Substitutions in a nanobody against a Thorarchaeota gelsolin-like protein

The target is a gelsolin-like domain-containing protein from a Thorarchaeota archaeon, or possibly one domain of it: MARGFELLEDGTHPAVEVKKESLQSTKVFCVVDNSTHSVYLWKGSQSGMRKQLAGALAATEIRLECGERFKVQAIDQGEEPPGFLSLFEVETV

The starting binder is a nanobody (VHH) of 122 residues: QVQLQESGGGLVQAGDSLRLSCTTSGSTSSINAPGWFRQAPGEEREFGASISRGGSTDYADSVKGRFTISRDNAKNTVYLQMNSLKAEDTAVYYCAAVGIDPARGHELYLYWGQGTQVTVSS

The predicted pose of the binder on its target:
Amino acid sequence: MARGFELLEDGTHPAVEVKKESLQSTKVFCVVDNSTHSVYLWKGSQSGMRKQLAGALAATEIRLECGERFKVQAIDQGEEPPGFLSLFEVETV
Amino acid sequence: QVQLQESGGGLVQAGDSLRLSCTTSGSTSSINAPGWFRQAPGEEREFGASISRGGSTDYADSVKGRFTISRDNAKNTVYLQMNSLKAEDTAVYYCAAVGIDPARGHELYLYWGQGTQVTVSS
Repeated sequence: MARGFELLEDGTHPAVEVKKESLQSTKVFCVVDNSTHSVYLWKGSQSGMRKQLAGALAATEIRLECGERFKVQAIDQGEEPPGFLSLFEVETV
Repeated sequence: QVQLQESGGGLVQAGDSLRLSCTTSGSTSSINAPGWFRQAPGEEREFGASISRGGSTDYADSVKGRFTISRDNAKNTVYLQMNSLKAEDTAVYYCAAVGIDPARGHELYLYWGQGTQVTVSS
């Protein structure tokens, strides 16, 4: 599982533990990867434009909190890069 | 590199209508999720409305039924038709857009206009 934030329609982004099964089509998440200096914005294919805009806003704020070297990378459901997916593959050693 | 210009704000009476415009200029490979936000004095900026490239719309509950968002892609312009205005609609209205900077790969950027004041007297 990875640490991240779920983007809600009210504009809040509570911290959550993001698992592979958390990535549901109606939801939007931010996941921070310090190793690549990335703030991933994962957008479910059935998420509304409000959540996606709220997600973009929150991801930009999270990036600023992490540092200027961090970059926001948008990910559409079904087009996840391997580096993003690898964050969820380490469940036990 | 991307600039958003709002226009159409002003002082009106409760019950009146206004139409806001947001024109995009500059170089981008794409503009996604354009929309309108507003900020009343002493409040946080809140979502108002958005429109997708395919024309799907989304509205905050407080404006649903009274506001209509539309776009004219040939003019790179997004419109917000505001009907039945109320005193609580008084705010600075900001246009926002999400884009990808082609010089920086697929990095997401968030762009804001300078805002246009809408004041509704009761």

The site combines a helical surface of the target, running from Met49 to Thr60, with neighboring strands. At the start, the binder's framework residues Phe37, Phe47 and Trp112 lie against the helical part, while its CDR3 loop reaches both that surface and the strand carrying target Lys71 and Val72. Numbering is sequential along each chain and follows no antibody scheme. All structures here are modeled, so every effect on binding is a prediction rather than a measurement.

Q: How does D58F, in CDR2, compare with the starting design?

A: Predicted affinity falls. Binder Asp58 rests against target Arg50, whereas the Phe58 mutant cannot be placed on the target with confidence. The substitution removes a negative charge beside a positive side chain and adds a bulky ring, and either could be the cost. The starting design remains the running best.

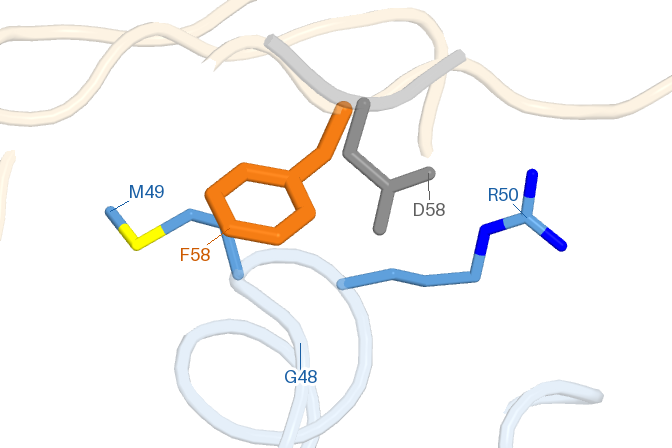
D58F is laid onto the earlier design's pose near target Gly48, Met49 and Arg50, with the old side chain in gray, the new one in orange and target residues in blue. Each close-up shows one of several predicted models, with close polar atoms joined by dashes; the description keeps to bonds found in a majority of the models.

Q: What does A33I do in CDR1?

A: Predicted affinity is about unchanged. Binder Ala33 touches target Leu53, and the larger Ile33 meets target Gln52 instead. This looks like an even trade between neighbors on the helix, and the substitution is not kept.

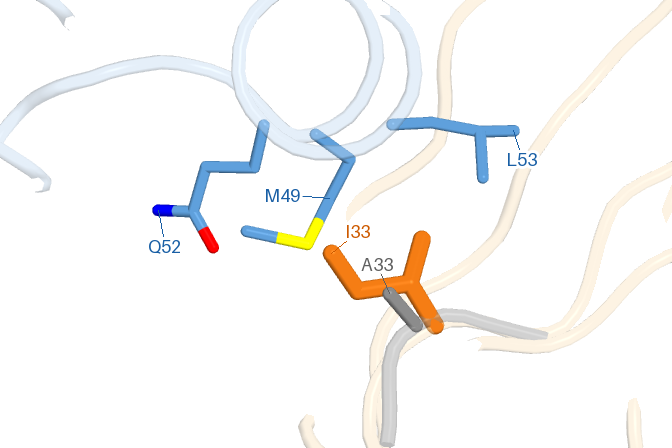
A33I is shown with target Met49, Gln52 and Leu53.

Q: What follows from H106N, in CDR3?

A: Predicted affinity rises sharply. Binder His106 has no lasting contact with the target, but Asn106 settles against target Ala74 and forms a backbone-to-backbone hydrogen bond with it. This extends the pairing that binder Leu108 already makes with target Val72. Since the new bond uses main-chain atoms, asparagine probably helps indirectly, through a size and backbone preference that let the loop approach the strand. Binder Asp58 stops packing against target Arg50, yet the mutant becomes the running best.

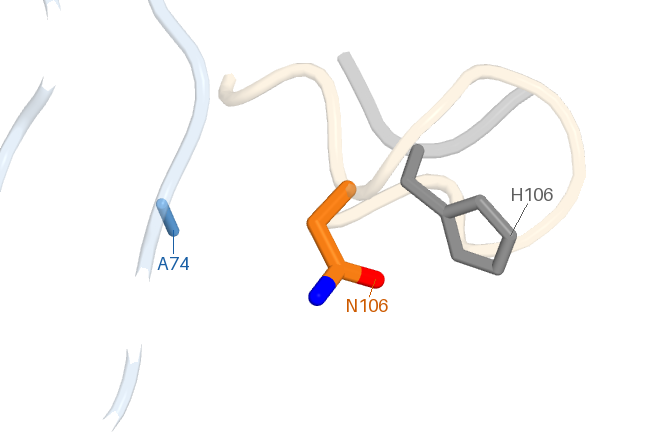
H106N is shown beside target Ala74.

Q: With Asn106 in place, how does the CDR3 mutant E107W fare?

A: It is computed to be strongly unfavorable. Binder Glu107 lies along target Lys71 and forms a salt bridge with it, while the tryptophan mutant has no dependable pose. Losing the charge pair is a plausible cause, as is crowding in the stretch that pairs with the target strand. Glu107 stays.

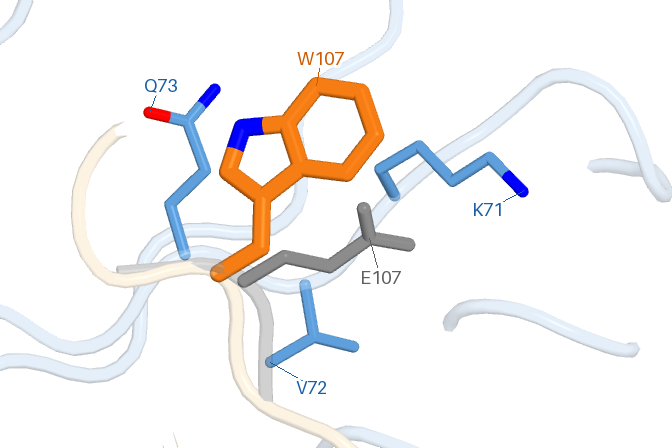
E107W appears with target Lys71, Val72 and Gln73.

Q: What is the effect of I100Y, earlier in CDR3?

A: Predicted affinity decreases. Binder Ile100 sits against target Ala74. Tyr100 keeps that contact and adds a hydrogen bond to target Lys43, and binder Asp58 regains its packing on target Arg50. These contacts do not explain the decline, a reminder that an added hydrogen bond need not improve a design. Ile100 is retained.

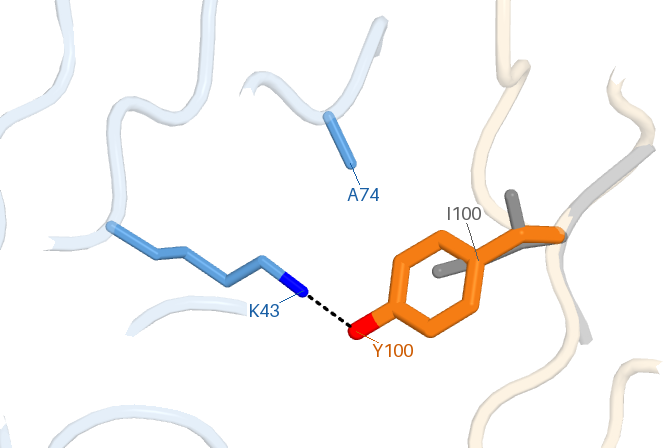
I100Y is drawn with target Lys43 and Ala74.

Q: How does the running best respond to S52Q, in CDR2?

A: The substitution is computed to be unfavorable and is dropped. Binder Ser52 and Gln52 both touch target Met49, so the contacts offer no clear reason. The longer, more flexible side chain may be harder to accommodate while finding no new partner.

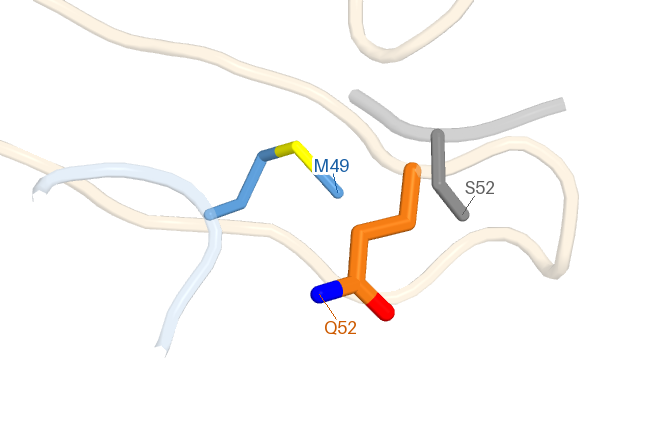
S52Q is shown next to target Met49.

Q: What happens with G35T, in CDR1?

A: Predicted affinity falls steeply. Binder Gly35 only grazes target Leu53, and with threonine there the modeled complex becomes uncertain. Glycine's lack of a side chain may leave room for the leucine, or for the binder's own packing, that a branched residue would take away. The running best keeps Gly35.

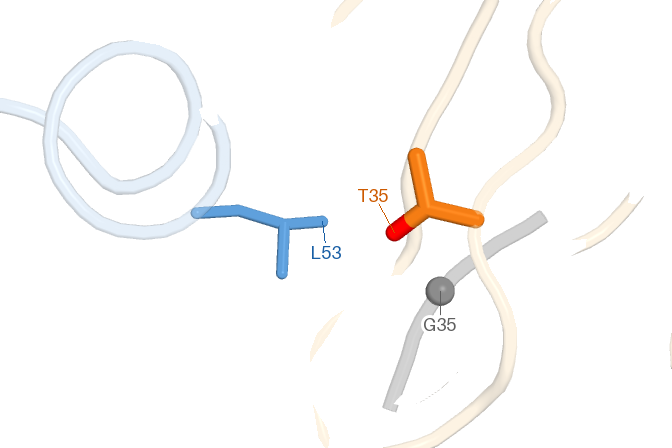
G35T is shown with target Leu53.

Q: Where does L110Q, near the end of CDR3, leave the design?

A: Predicted affinity decreases greatly. Binder Leu110 nestles against Leu57 and Thr60 on the target helix, and no reliable arrangement emerges for Gln110. The likely problem is a polar amide on a largely nonpolar patch, where it would shed water without finding good hydrogen-bond partners. The mutant is set aside.

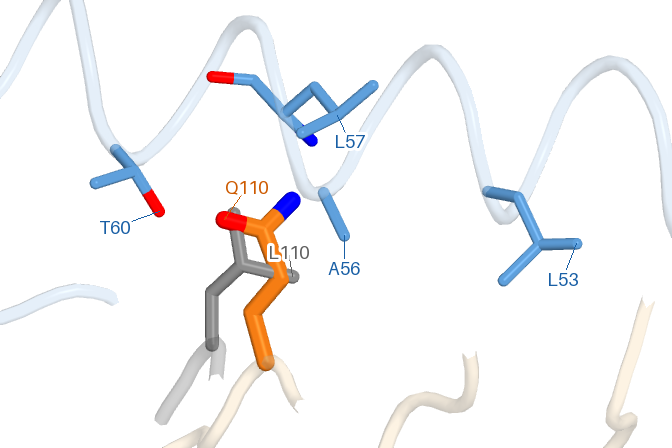
L110Q appears among target Leu53, Ala56, Leu57 and Thr60.

Q: What does N106W do in CDR3?

A: It is computed to be highly unfavorable. Binder Asn106 supplies packing and a main-chain hydrogen bond at target Ala74, while the Trp106 mutant cannot be confidently positioned. Histidine and tryptophan both do far worse here than asparagine, which suggests that aromatic rings hinder the approach to the strand. Asn106 is kept.

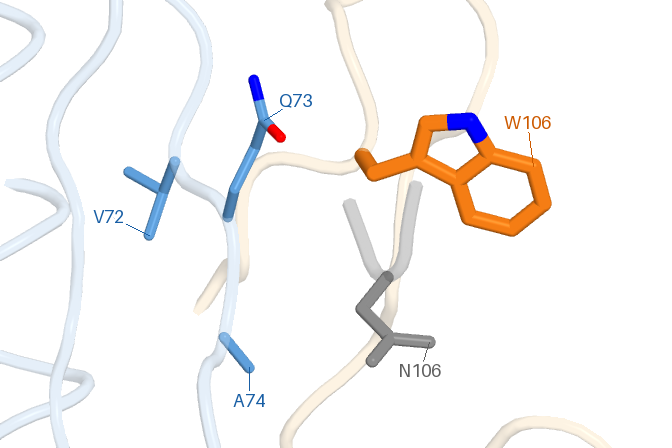
N106W is overlaid on the earlier design's pose beside target Val72, Gln73 and Ala74.

Q: How does D58Q, in CDR2, compare with the running best?

A: Predicted affinity falls by a wide margin. In the running best, binder Asp58 hydrogen-bonds to the backbone of target Arg50, but the glutamine mutant yields no trustworthy pose. Glutamine can also form hydrogen bonds, so polarity alone seems insufficient, and aspartate's shorter reach or its charge may be what counts. The substitution is not carried forward.

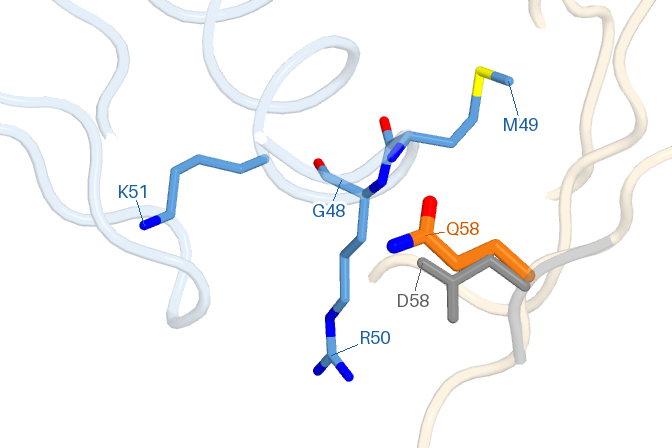
D58Q is laid onto the earlier design's pose with target Gly48, Met49, Arg50 and Lys51.

Q: And D58Y, at the same position?

A: Predicted affinity again decreases sharply. The aspartate that bonds to the backbone of target Arg50 is gone, and the placement of the Tyr58 mutant is unresolved. Phenylalanine, glutamine and tyrosine are all larger than aspartate and all neutral, so these mutants cannot separate size from charge. Binder Asp58 stays.

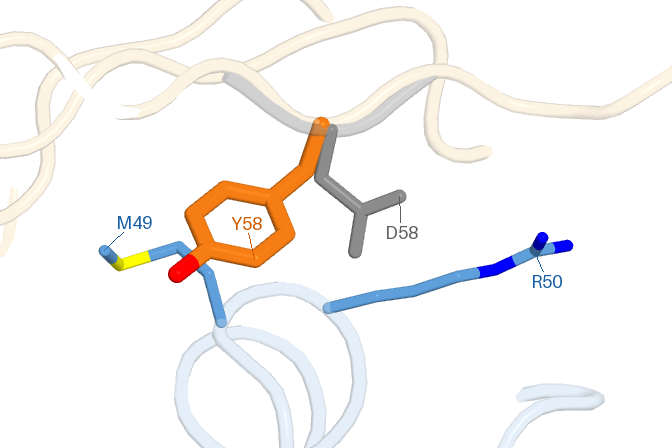
D58Y is superimposed on the earlier design's pose near target Met49 and Arg50.

Q: What does A33I do in the design that carries Asn106?

A: Predicted affinity increases, and this mutant becomes the running best. Here binder Ala33 touches target Met49, while Ile33 has no persistent target contact. Binder Asp58 exchanges its hydrogen bond to the backbone of target Arg50 for packing against that residue. These shifts do not clearly account for the gain. The same substitution is about neutral alongside His106, so its computed effect appears to depend on the rest of the binder.

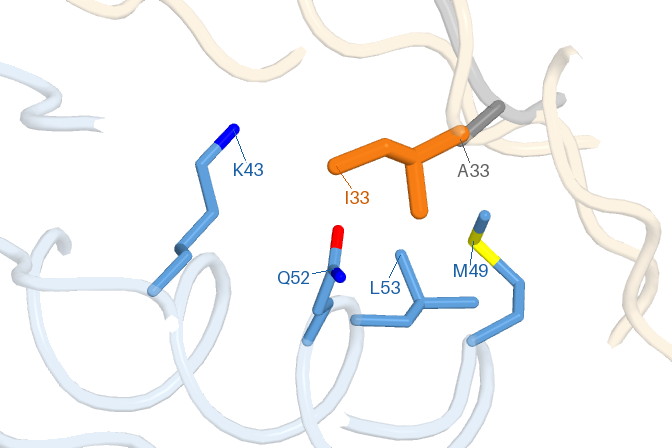
A33I is drawn with target Lys43, Met49, Gln52 and Leu53.

Q: With Ile33 carried forward, how does E107P fare in CDR3?

A: Predicted affinity falls markedly. Binder Glu107 leans on target Lys71, whereas the proline mutant finds no convincing position on the target. Proline restricts the main chain, which could distort the pairing made on either side by binder Asn106 and Leu108. Like tryptophan, it also removes a negative charge beside the lysine, so shape and charge may both matter. The running best keeps Glu107.

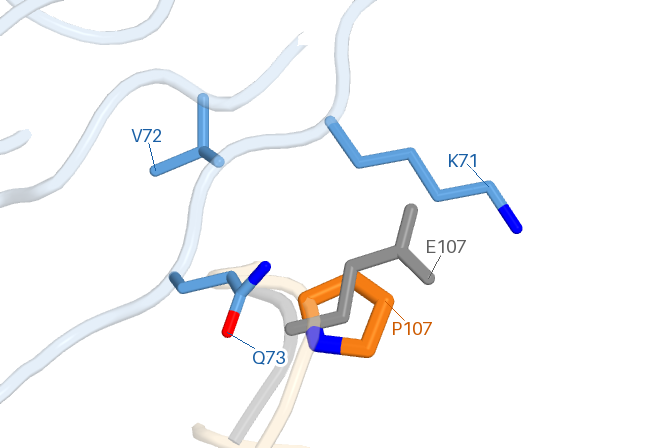
E107P is shown with target Lys71, Val72 and Gln73.

Q: What comes of P34V, in CDR1?

A: The substitution is computed to be favorable and joins the running best. Neither Pro34 nor Val34 of the binder holds a contact with the target, but binder Val98 now presses against target Ala56. Valine provides a backbone NH and suits an extended chain, so it may help the nanobody present its binding face.

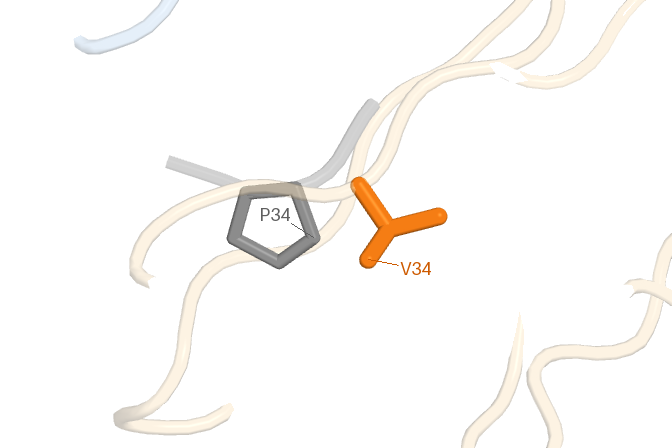
P34V is shown with no target residue near enough to be drawn.

Q: How does G99K, in CDR3, affect the design that carries Val34?

A: Predicted affinity rises, making this mutant the running best. Neither Gly99 nor Lys99 of the binder stays in touch with the target, so the contacts leave the gain unexplained. One possibility is that replacing a flexible glycine steadies the loop.

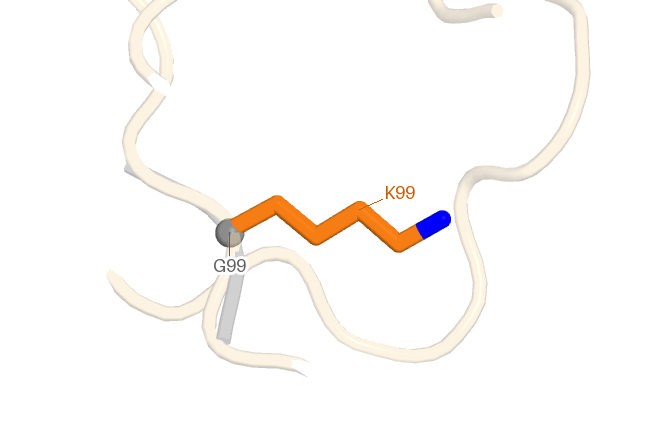
G99K appears without target residues, as none lies close by.

Q: What is the effect of L110F, in CDR3?

A: Predicted affinity holds roughly level. Binder Leu110 touches target Leu57 and Thr60, and Phe110 keeps both while also reaching target Leu53 and Ala56. Meanwhile, binder Phe37 loses its contact with target Leu57, which may offset the ring's wider coverage. Set beside the glutamine mutant, this suggests that nonpolar character matters more here than exact shape. Leu110 is retained.

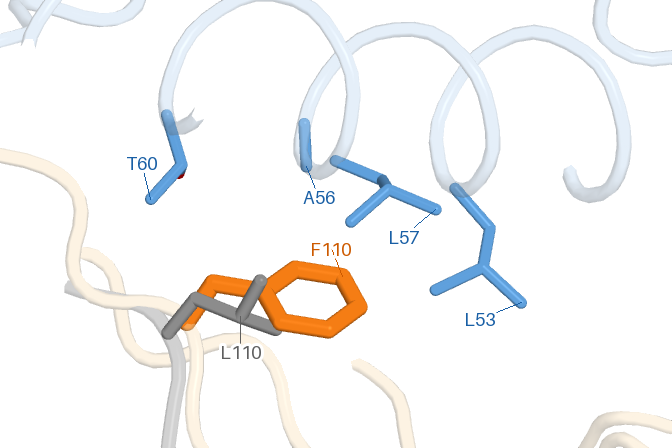
L110F is drawn among target Leu53, Ala56, Leu57 and Thr60.

The best design overall carries A33I, P34V, G99K and H106N. Its predicted affinity is far above that of the starting design, and its interface is modeled with confidence.

Its sequence is: QVQLQESGGGLVQAGDSLRLSCTTSGSTSSINIVGWFRQAPGEEREFGASISRGGSTDYADSVKGRFTISRDNAKNTVYLQMNSLKAEDTAVYYCAAVKIDPARGNELYLYWGQGTQVTVSS

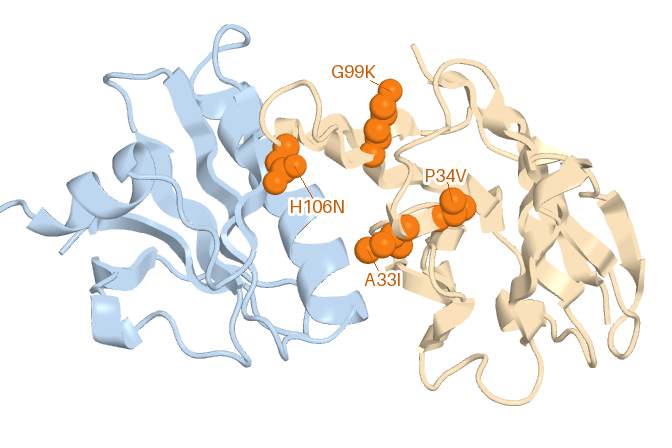
The whole final complex is shown with the target in pale blue, the binder in pale orange and the side chains that differ from the start as orange spheres.

For this target, the predictions favor a binder that covers the helix with nonpolar side chains and pairs its CDR3 backbone with the neighboring strand. In the final model, binder Phe37, Phe47, Val98, Leu108, Leu110 and Trp112 together cover target Leu53, Ala56, Leu57 and Thr60. Of these binder positions only 110 is varied, and it accepts leucine or phenylalanine but not glutamine. Along the strand, binder Asn106 and Leu108 form main-chain hydrogen bonds with target Ala74 and Val72, respectively. The predictions prefer compact asparagine to histidine or tryptophan at 106, and glutamate to tryptophan or proline at 107, beside target Lys71.

Near target Arg50, they favor the short, acidic binder Asp58, which forms a salt bridge with it in the final model, over larger neutral residues. They also argue against added bulk at binder Gly35, Ser52 and Ile100, though each of these rests on a single substitution. Binder Ile33, which touches target Met49 in the final model, is favored once Asn106 is present, and Val34 and Lys99 are favored without lasting target contacts, perhaps because they support the shape of the binding face.